# Mutations at the interface of a minibinder with dihydrofolate reductase

The starting design is a 64-residue helical minibinder that lays its first helix across dihydrofolate reductase from the Patescibacteria group, with support from its third helix and loops.

Target sequence: MNKPIISIICALSDTRVIGIGDRIPWHIREDLIRFKEKTLHHTIIMGRATFDSLLKYYQKSGRPIPERNHIIATRDKNYSVAIPKTFIVSSIDKALEKAKEIELEEVFISGGASIFKQTIDRAQKLYLTIVHTDLPGDKYFPDYSQFKKIVNKVDGESENHHYTFLDLER

Starting binder sequence: MYDIDDEDFDAYLLALLERFENAPGMSAEEKANEIYELVINDEDFPLDESDAQKVKNFALDFFE

A model of the two together, with the target as the first chain:
Amino acid sequence: MNKPIISIICALSDTRVIGIGDRIPWHIREDLIRFKEKTLHHTIIMGRATFDSLLKYYQKSGRPIPERNHIIATRDKNYSVAIPKTFIVSSIDKALEKAKEIELEEVFISGGASIFKQTIDRAQKLYLTIVHTDLPGDKYFPDYSQFKKIVNKVDGESENHHYTFLDLER
Amino acid sequence: MYDIDDEDFDAYLLALLERFENAPGMSAEEKANEIYELVINDEDFPLDESDAQKVKNFALDFFE
């Protein structure tokens, strides 16, 4: 069994909003590129809805799915996919155990809100994108005040948003 | 101009599609039109009008 770093990667507002209803109210090109670069050739734990959208896109476009492992946490016992490097598990605990089998270095937890809440006490690193906005929302990233060590902090600007990449450790 | 067969463009377009996927009160055509306007006006990821139209057509099919 390997011992990969358990990391969370997430974009959130100054008030920890990560969504409103079923929507993410922003897009930031630099964040999307950073997400791809950090996760490529590693392992992502994600929910079924997010993976279904990803699969639909790549099937319709005919383009290759990004080269990384996908661990899909779902309680739906009938959910299955015939996709290489894709693993279906019934819980977050099983997702983390699967990651130990297949990931050498770092596993990335990409949400949503319930998954972040379940995993933050086990996470070793946070890769946050703080979107400097006061938009209201109803989905929140959990309190991360225990992560006091700033490993990296980079301010940036994309079209309509000021943001900060903030890498944290305990 | 970016090539629409680019891994960075894939990440970008998927993020836009996800942003609108569950938007309440919007038809597939309305969602595809919003994506067209975002893409054609995006200075960080410029496309010509022909490629932006291909993106709109893809988005329309995606949202059915």
């Amino acid at each position: 069994m390997n011992k990969p770093i358990i990391s969370i990667i997430c974009a959130l507002s100054d008030t920890r909003v990560i969504g409103i209803g079923d929507r993410i109210p922003w897009h930031i090109r630099e964040d999307l590129i950073r997400f791809k670069e950090k996760t490529l050739h590693h392992t992502i734990i994600m929910g079924r809805a997010t993976f279904d959208s990803l699969l639909k896109y790549y099937q319709k476009s005919g383009r290759p799915i990004p080269e990384r492992n996908h661990i899909i946490a779902t309680r739906d016992k009938n959910y299955s996919v015939a996709i290489p490097k894709t693993f279906i598990v019934s819980s977050i605990d099983k997702a983390l155990e699967k990651a130990k089998e297949i990931e050498l270095e770092e596993v990335f937890i990409s949400g949503g809100a319930s998954i972040f809440k379940q995993t933050i006490d086990r996470a070793q690193k946070l890769y946050l994108t703080i979107v400097h906005t006061d938009l209201p929302g109803d989905k929140y990233f959990p309190d991360y005040s225990q992560f006091k060590k700033i490993v990296n902090k980079v301010d940036g600007e994309s079209e309509n948003h000021h943001y900060t990449f903030l890498d944290l450790e305990r | 101009m970016y090539d629409i067969d680019d891994e960075d463009f894939d990440a970008y377009l998927l993020a836009l599609l996800e942003r609108f996927e569950n938007a309440p009160g919007m038809s597939a055509e309305e969602k595809a039109n919003e994506i067209y306007e975002l893409v054609i006006n995006d200075e960080d990821f410029p496309l010509d009008e022909s490629d932006a139209q291909k993106v709109k057509n893809f988005a329309l099919d995606f949202f059915e």

All structures here are models, and the effects on binding are predicted from them rather than measured.

The binder's Leu13, Leu14, Leu17, Phe58 and Phe62 gather around the target's Tyr57, while its Tyr12, Leu16 and Arg19 meet target His27. Binder Asp8, Asp10 and Asp61 form salt bridges with target Lys36, Arg63 and Lys60, respectively. Each trial mutates the binder and is compared with the parent, the best design up to that point.

## Tyr12Phe + Leu14Ile + Phe62Ile

With Tyr12Phe + Leu14Ile + Phe62Ile, predicted affinity decreases sharply. In the parent, Tyr12 rests against target His27, Leu14 against target Ser53, Leu54 and Tyr57, and Phe62 against target Lys56 and Tyr57. The mutations remove a hydroxyl, move a branch point and replace an aromatic ring. The variant cannot be placed reliably, so the damaging change is unidentified.

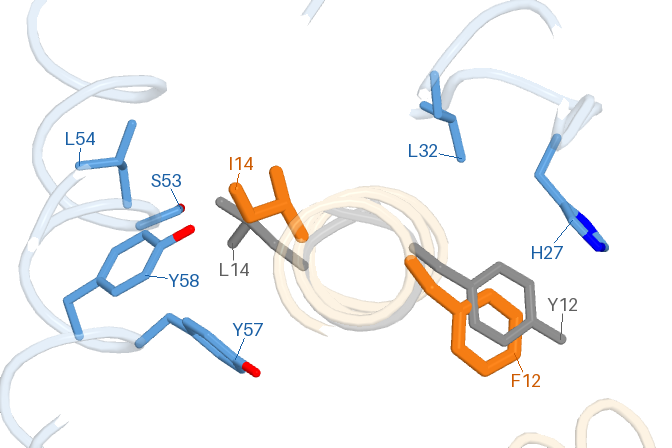
Leu14Ile and Tyr12Phe on the parent's pose near target His27 and Tyr57, with old side chains gray, new ones orange and target residues blue. These views use one predicted model apiece and draw its polar contacts as dashes; the text counts only contacts that most of the models share.

## Tyr12His + Phe62Gln

The modelled interaction gets much weaker with Tyr12His + Phe62Gln. Histidine offers target His27 a smaller ring, and glutamine puts a polar amide where phenylalanine covered target Lys56 and Tyr57. Lost nonpolar surface is a plausible cause, though no dependable pose emerges to confirm it.

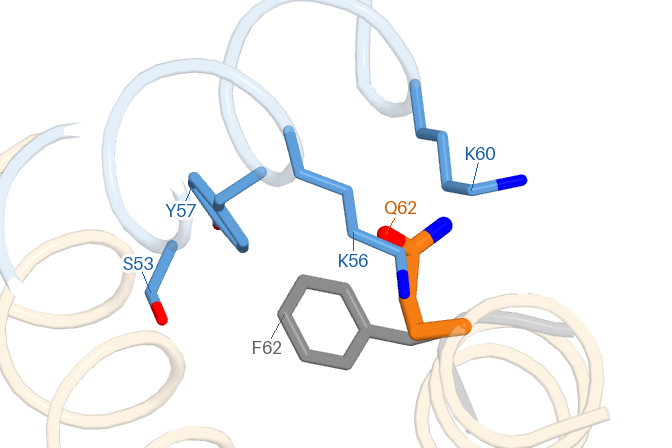
Phe62Gln, overlaid on the parent's pose, beside target Lys56 and Tyr57.

## Asp5Gln + Asp61Glu

Asp5Gln + Asp61Glu has a negative predicted effect. The parent's Asp5, in the opening loop, makes a backbone hydrogen bond to target Arg63, and its Asp61 pairs with target Lys60. Both mutations could in principle preserve these bonds, so the contacts do not explain the decline, and the variant's position is uncertain.

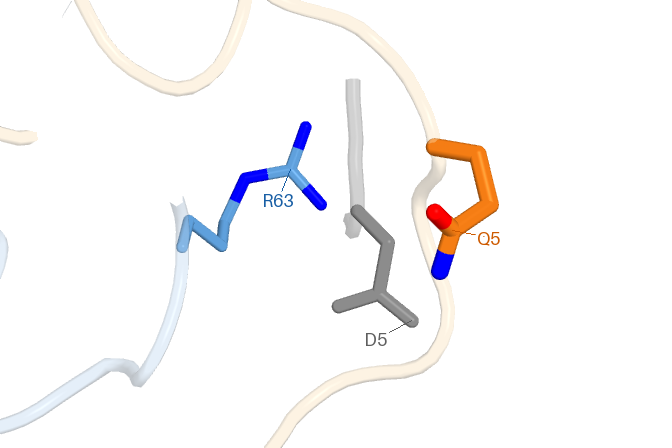
Asp5Gln beside target Arg63.

## Asp5Asn + Asp10Pro

Predicted affinity falls steeply for Asp5Asn + Asp10Pro. In the first helix, Asp10 hydrogen-bonds to target Tyr57, lies against target Tyr58 and pairs with target Arg63. Proline lacks its carboxylate and may distort the helix, while Asp5Asn removes another nearby negative charge. No reliable complex is obtained.

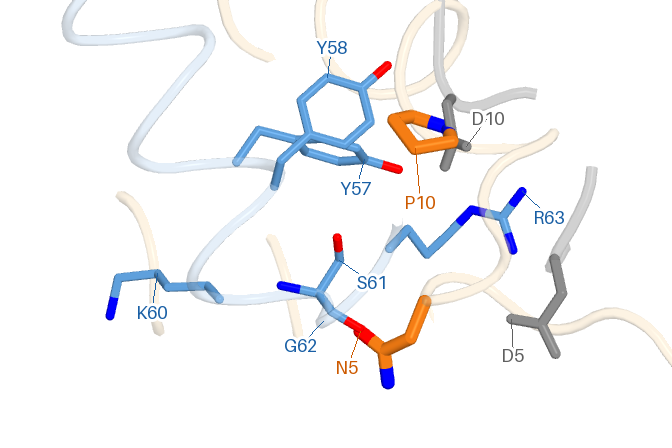
Asp10Pro and Asp5Asn on the parent's pose near target Tyr57, Tyr58 and Arg63.

## Tyr2Trp + Glu64Asn

Tyr2Trp + Glu64Asn leaves predicted affinity essentially unchanged. Tryptophan settles against target Arg29, which the tyrosine only grazes, but Asn64 gives up the glutamate's salt bridge to target Lys60. These effects may cancel, or both ends of the binder may matter little. The parent is retained.

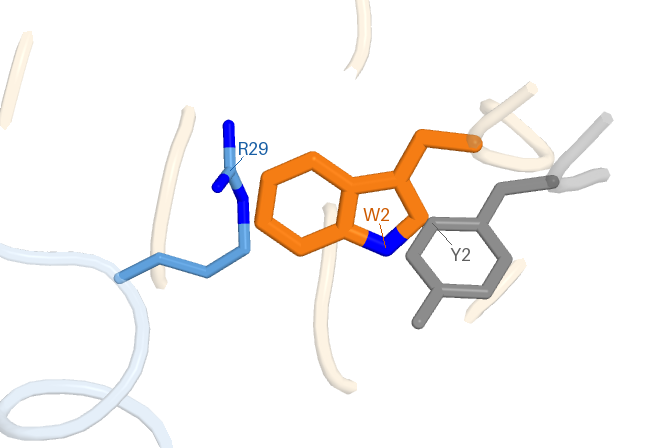
Tyr2Trp next to target Arg29.

## Leu17Lys + Asp44Glu

For Leu17Lys + Asp44Glu, the predicted effect is strongly negative. Lysine introduces a charge where leucine lies against target Tyr57. Asp44, in a binder loop, contacts target Arg29 but sits near the like charges of target Glu30 and Glu159, a conflict glutamate would not remove. Either mutation could be responsible, and the binding mode is unresolved.

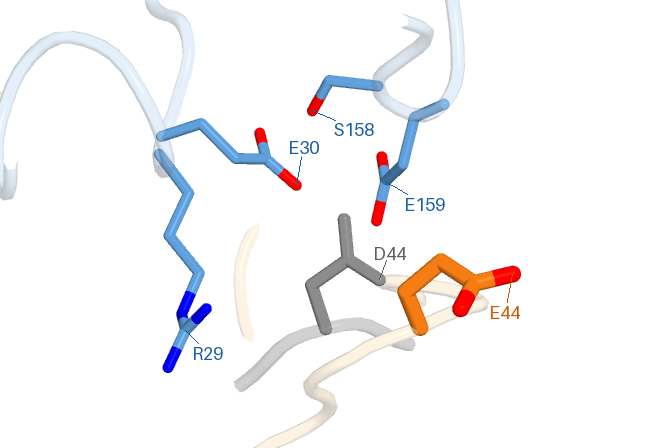
Asp44Glu, superposed on the parent's pose, among target Arg29, Glu30 and Glu159.

## Ala15Gln + Arg19Gln

Predicted affinity increases with Ala15Gln + Arg19Gln. Whereas Ala15 touches target Leu32, the longer Gln15 reaches target Ile24 and His27 and hydrogen-bonds to the histidine. Gln19 relinquishes the arginine's bond to that same histidine and rests on target Arg23 and Ile24. Neutral amides may suit this loop by supplying polar contacts without placing a positive charge near its arginine.

Further along, binder Glu18 gains a hydrogen bond to target Thr50, and binder Glu21 a salt bridge to target Lys56. Both mutations are carried forward in the new parent.

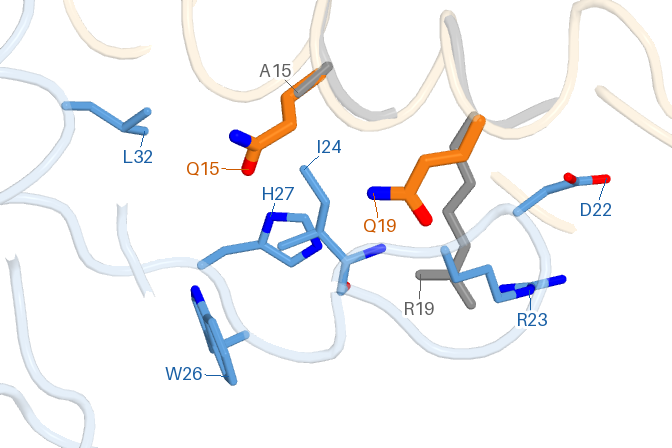
Arg19Gln and Ala15Gln near target Arg23, Ile24 and His27, with the old binder laid onto the new pose.

## Asp5Glu + Glu18Gln + Phe20Asp

Asp5Glu + Glu18Gln + Phe20Asp weakens the modelled interaction greatly, leaving no trustworthy pose. The first mutation lengthens the loop residue beside target Arg63, and the second neutralizes the carboxylate at target Thr50. The third replaces a ring lying against target Arg23 with a small acid, which might cost both interface packing and helix stability.

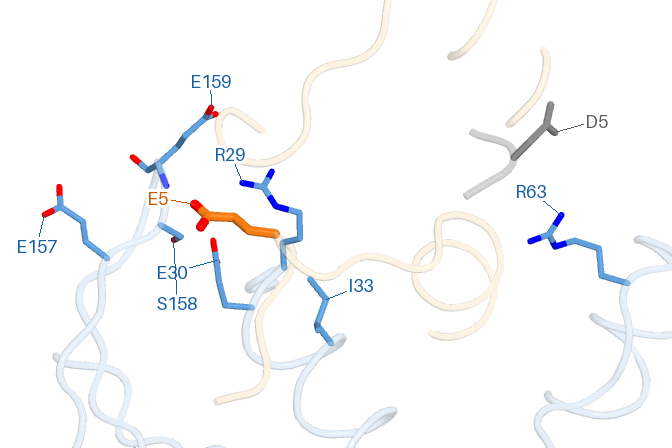
Asp5Glu on the parent's pose, with target Arg29, Ile33 and Arg63.

## Asp5Lys + Phe62Tyr

A large decrease in predicted affinity follows Asp5Lys + Phe62Tyr. Lysine may be repelled by target Arg63, and tyrosine adds a hydroxyl to a ring fitted among target Ser53, Lys56, Tyr57 and Lys60. Without a credible model of this complex, both explanations remain conjectures.

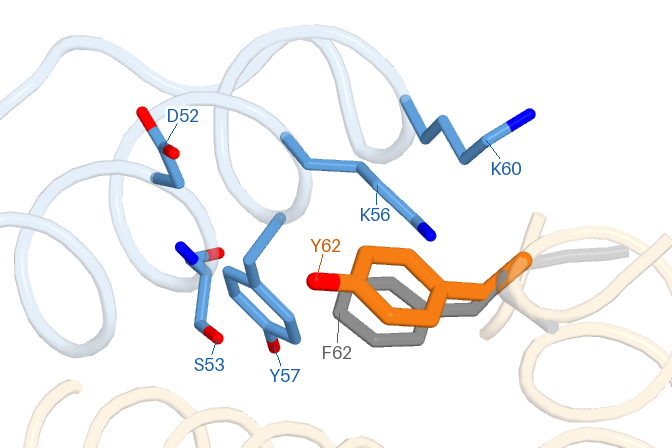
Phe62Tyr, overlaid on the parent's pose, near target Ser53, Lys56, Tyr57 and Lys60.

## Asp8Glu + Leu14Ile

The modelled interaction gets stronger with Asp8Glu + Leu14Ile. Glu8 keeps the aspartate's contacts with target Ile33 and Lys36, and adds packing on target Leu32 and a salt bridge to target Arg29. Its extra methylene presumably lets it span the two basic residues. Ile14 retains the leucine's partners and also touches target Tyr58. Nearby, binder Asp6 pairs with target Arg29, although binder Asp5 loses its bond to target Arg63.

Both mutations enter the parent. Leu14Ile is therefore tolerated here, which suggests that the first trial's loss owes more to its other mutations.

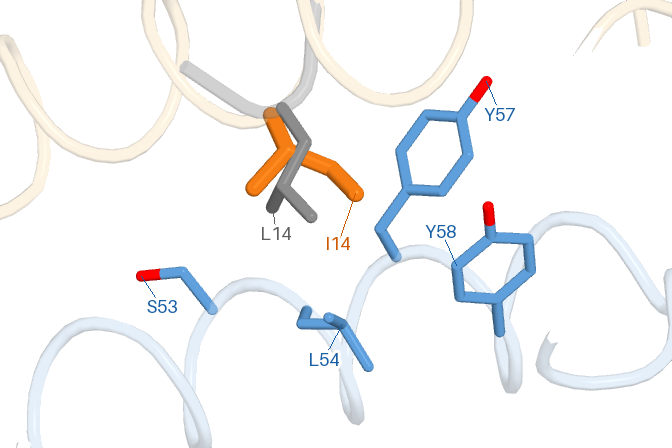
Leu14Ile against target Ser53, Leu54, Tyr57 and Tyr58.

## Asp6Arg + Asp10Ser

Asp6Arg + Asp10Ser has a markedly negative predicted effect, and the binder finds no well-defined position. Arg6 would confront target Arg29 with a like charge in place of a salt bridge. Ser10 cannot form an ion pair with target Arg63 and may be too short to maintain the aspartate's hydrogen bonds to target Tyr57 and Tyr58.

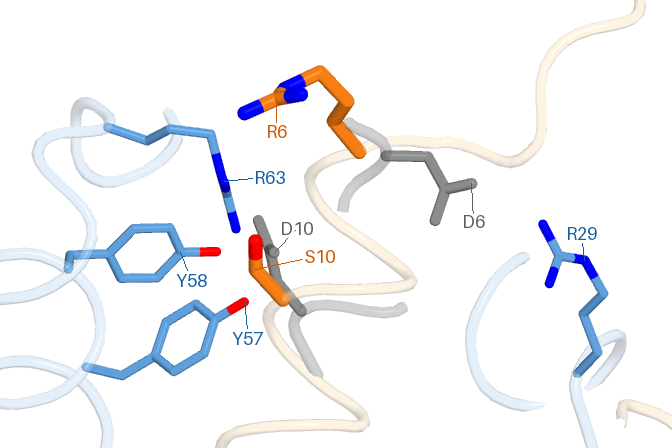
Asp10Ser and Asp6Arg on the parent's pose, with target Arg29, Tyr57, Tyr58 and Arg63.

## Glu43Ala + Phe45Leu

The modelled interaction is about as strong with Glu43Ala + Phe45Leu as without. In the binder's loop, Ala43 still touches target Glu159 but no longer opposes its charge. Leu45 keeps only target His27, whereas phenylalanine also covers target Ile28, Arg29 and Leu32, and binder Gln15 loses its hydrogen bond. Reduced repulsion may offset poorer packing, and neither mutation is adopted.

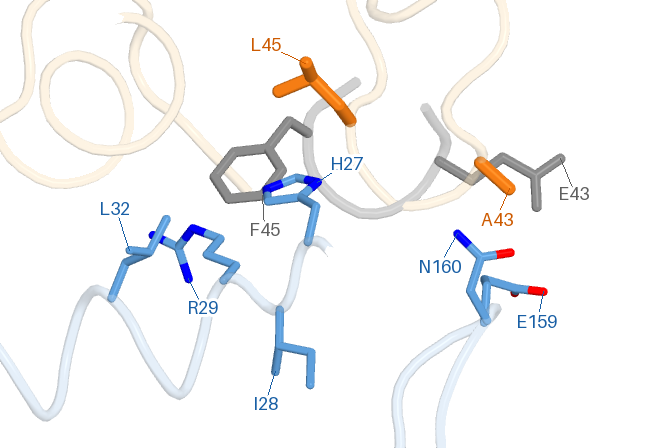
Phe45Leu and Glu43Ala near target His27, Arg29, Leu32 and Glu159.

## Leu16His + Glu34Lys + Asp44Gly

Leu16His + Glu34Lys + Asp44Gly raises predicted affinity. His16 only brushes target His27, against which the leucine packs, and position 34, in the second helix, has no lasting target contact before or after. Gly44 forfeits the aspartate's hydrogen bonds to target Ser158 and the Glu159 backbone.

These contacts do not explain the gain. Removing an acid near target Glu159, or freeing the loop's backbone, may contribute. All three mutations are carried forward.

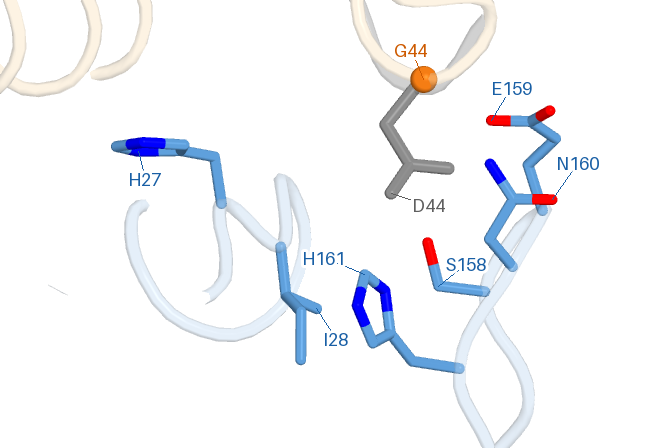
Asp44Gly near target Ser158 and Glu159.

## Gln15Lys + Asp61Ser

With Gln15Lys + Asp61Ser, the modelled interaction becomes far weaker. Lysine replaces the amide bonded to target His27 and brings a charge beside target Ile24, while serine removes the carboxylate paired with target Lys60. Both losses could matter, but the pose is too uncertain to separate them.

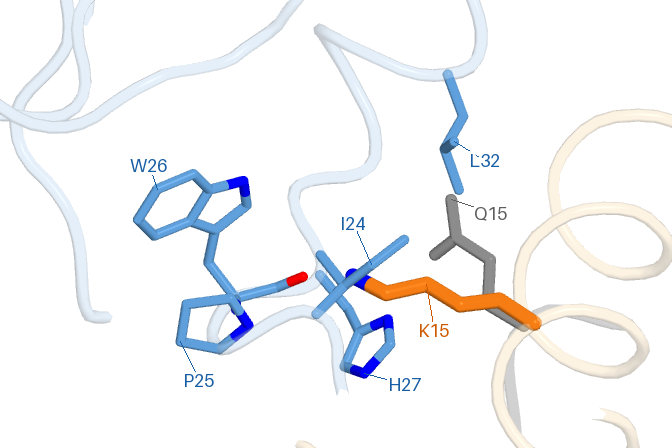
Gln15Lys, superposed on the parent's pose, beside target Ile24 and His27.

## Met1Tyr + Glu18Ile + Phe62Trp

Predicted affinity drops substantially for Met1Tyr + Glu18Ile + Phe62Trp. Position 1 remains without a stable partner, and Trp62 preserves the phenylalanine's contacts with target Lys56 and Tyr57. Ile18 still touches target Ser53 but loses the glutamate's hydrogen bonds to the side chain and backbone of target Thr50. That is the likeliest cause, although it is not isolated, and binder Glu8 also loses its salt bridge to target Arg29.

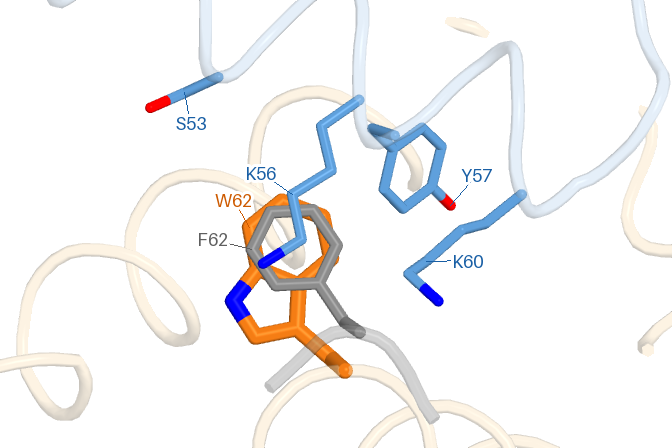
Phe62Trp beside target Lys56 and Tyr57.

## Glu7Asp + His16Ser + Leu17Ser

The predicted effect of Glu7Asp + His16Ser + Leu17Ser is heavily negative. The parent's Glu7 lies on target Lys36 and Pro66 and pairs with target Arg68, which aspartate may not reach. His16 has little contact to lose, but Ser17 removes hydrophobic cover from target Tyr57. Both serines may also loosen the helix, and no convincing pose results.

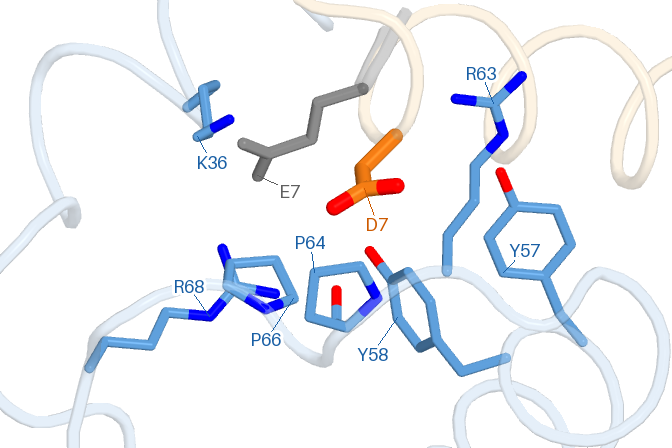
Glu7Asp near target Lys36, Pro66 and Arg68.

## Glu7Asp + Leu13Ile

Glu7Asp + Leu13Ile lowers predicted affinity by a wide margin. Ile13 still lies against target Tyr57, but the shorter Asp7 abandons target Pro66 and Arg68 and pairs with target Lys36. Binder Glu8 loses its own bridge to that lysine, and binder Asp10 its hydrogen bond to target Tyr58. This rearrangement suggests that length matters at position 7, though isoleucine may also disturb the helix.

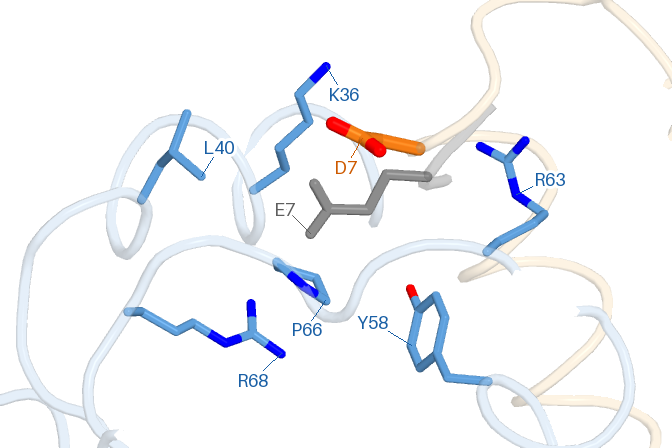
Glu7Asp among target Lys36, Arg63, Pro66 and Arg68.

## Asp10Trp + Asp61Tyr

The modelled interaction gets much weaker under Asp10Trp + Asp61Tyr. Bulky aromatics replace the acids paired with target Arg63 and Lys60, and tryptophan may crowd target Tyr57 and Tyr58. The variant has no reliable placement, so lost charge and excess bulk cannot be distinguished.

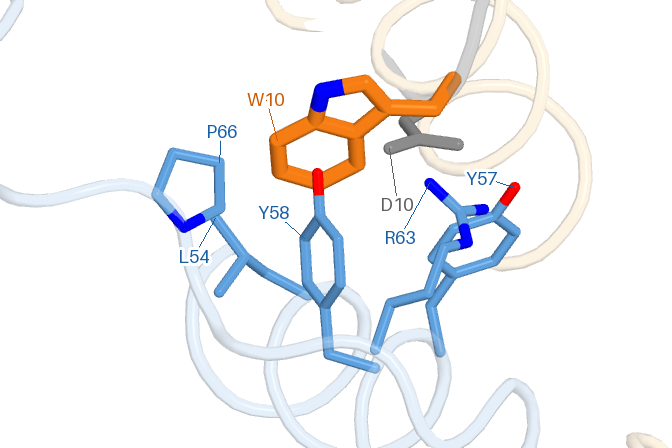
Asp10Trp on the parent's pose near target Tyr57, Tyr58 and Arg63.

## The resulting design and the target's preferences

The best design carries Asp8Glu + Leu14Ile + Ala15Gln + Leu16His + Arg19Gln + Glu34Lys + Asp44Gly. Its interface is modelled with confidence, and its predicted affinity is far above that of the starting design.

Final binder sequence: MYDIDDEEFDAYLIQHLEQFENAPGMSAEEKANKIYELVINDEGFPLDESDAQKVKNFALDFFE

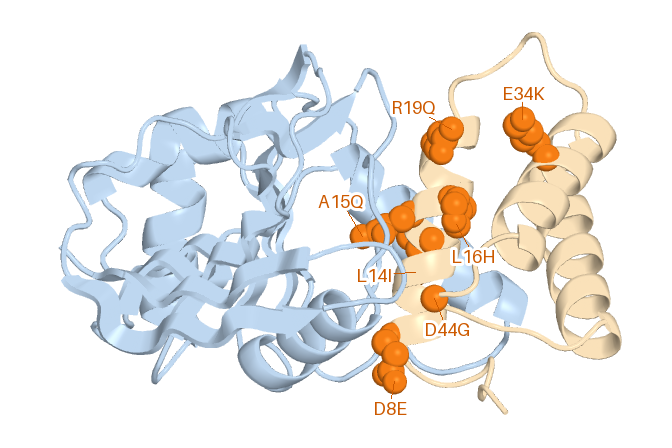
The final complex, with the target pale blue, the binder pale orange and side chains that differ from the start as orange spheres.

Because the mutations come in groups, preferences at single positions are inferred. The predictions favor hydrophobic cover around target Tyr57, supplied by binder Leu13, Ile14, Leu17, Phe58 and Phe62, with binder Phe45 against target His27 to Arg29 and Leu32. They also favor acids matched in reach to the target's basic residues: Glu7 for Arg68, Glu8 for Arg29 and Lys36, Asp10 for Arg63 and the neighbouring tyrosines, Glu21 for Lys56, and Asp61 for Lys60. Binder Glu18 supplies hydrogen bonds to target Thr50, while neutral glutamines at binder positions 15 and 19 suit the target loop from Arg23 to His27.

On the same predictions, a binder should avoid shortening Glu7, replacing Asp10, Glu18 or Phe62, making position 17 polar, or bringing positive charges toward target Arg29 and Arg63. Negative charge is not favored everywhere, however: near target Glu159, the best design has glycine at position 44 in place of an acid.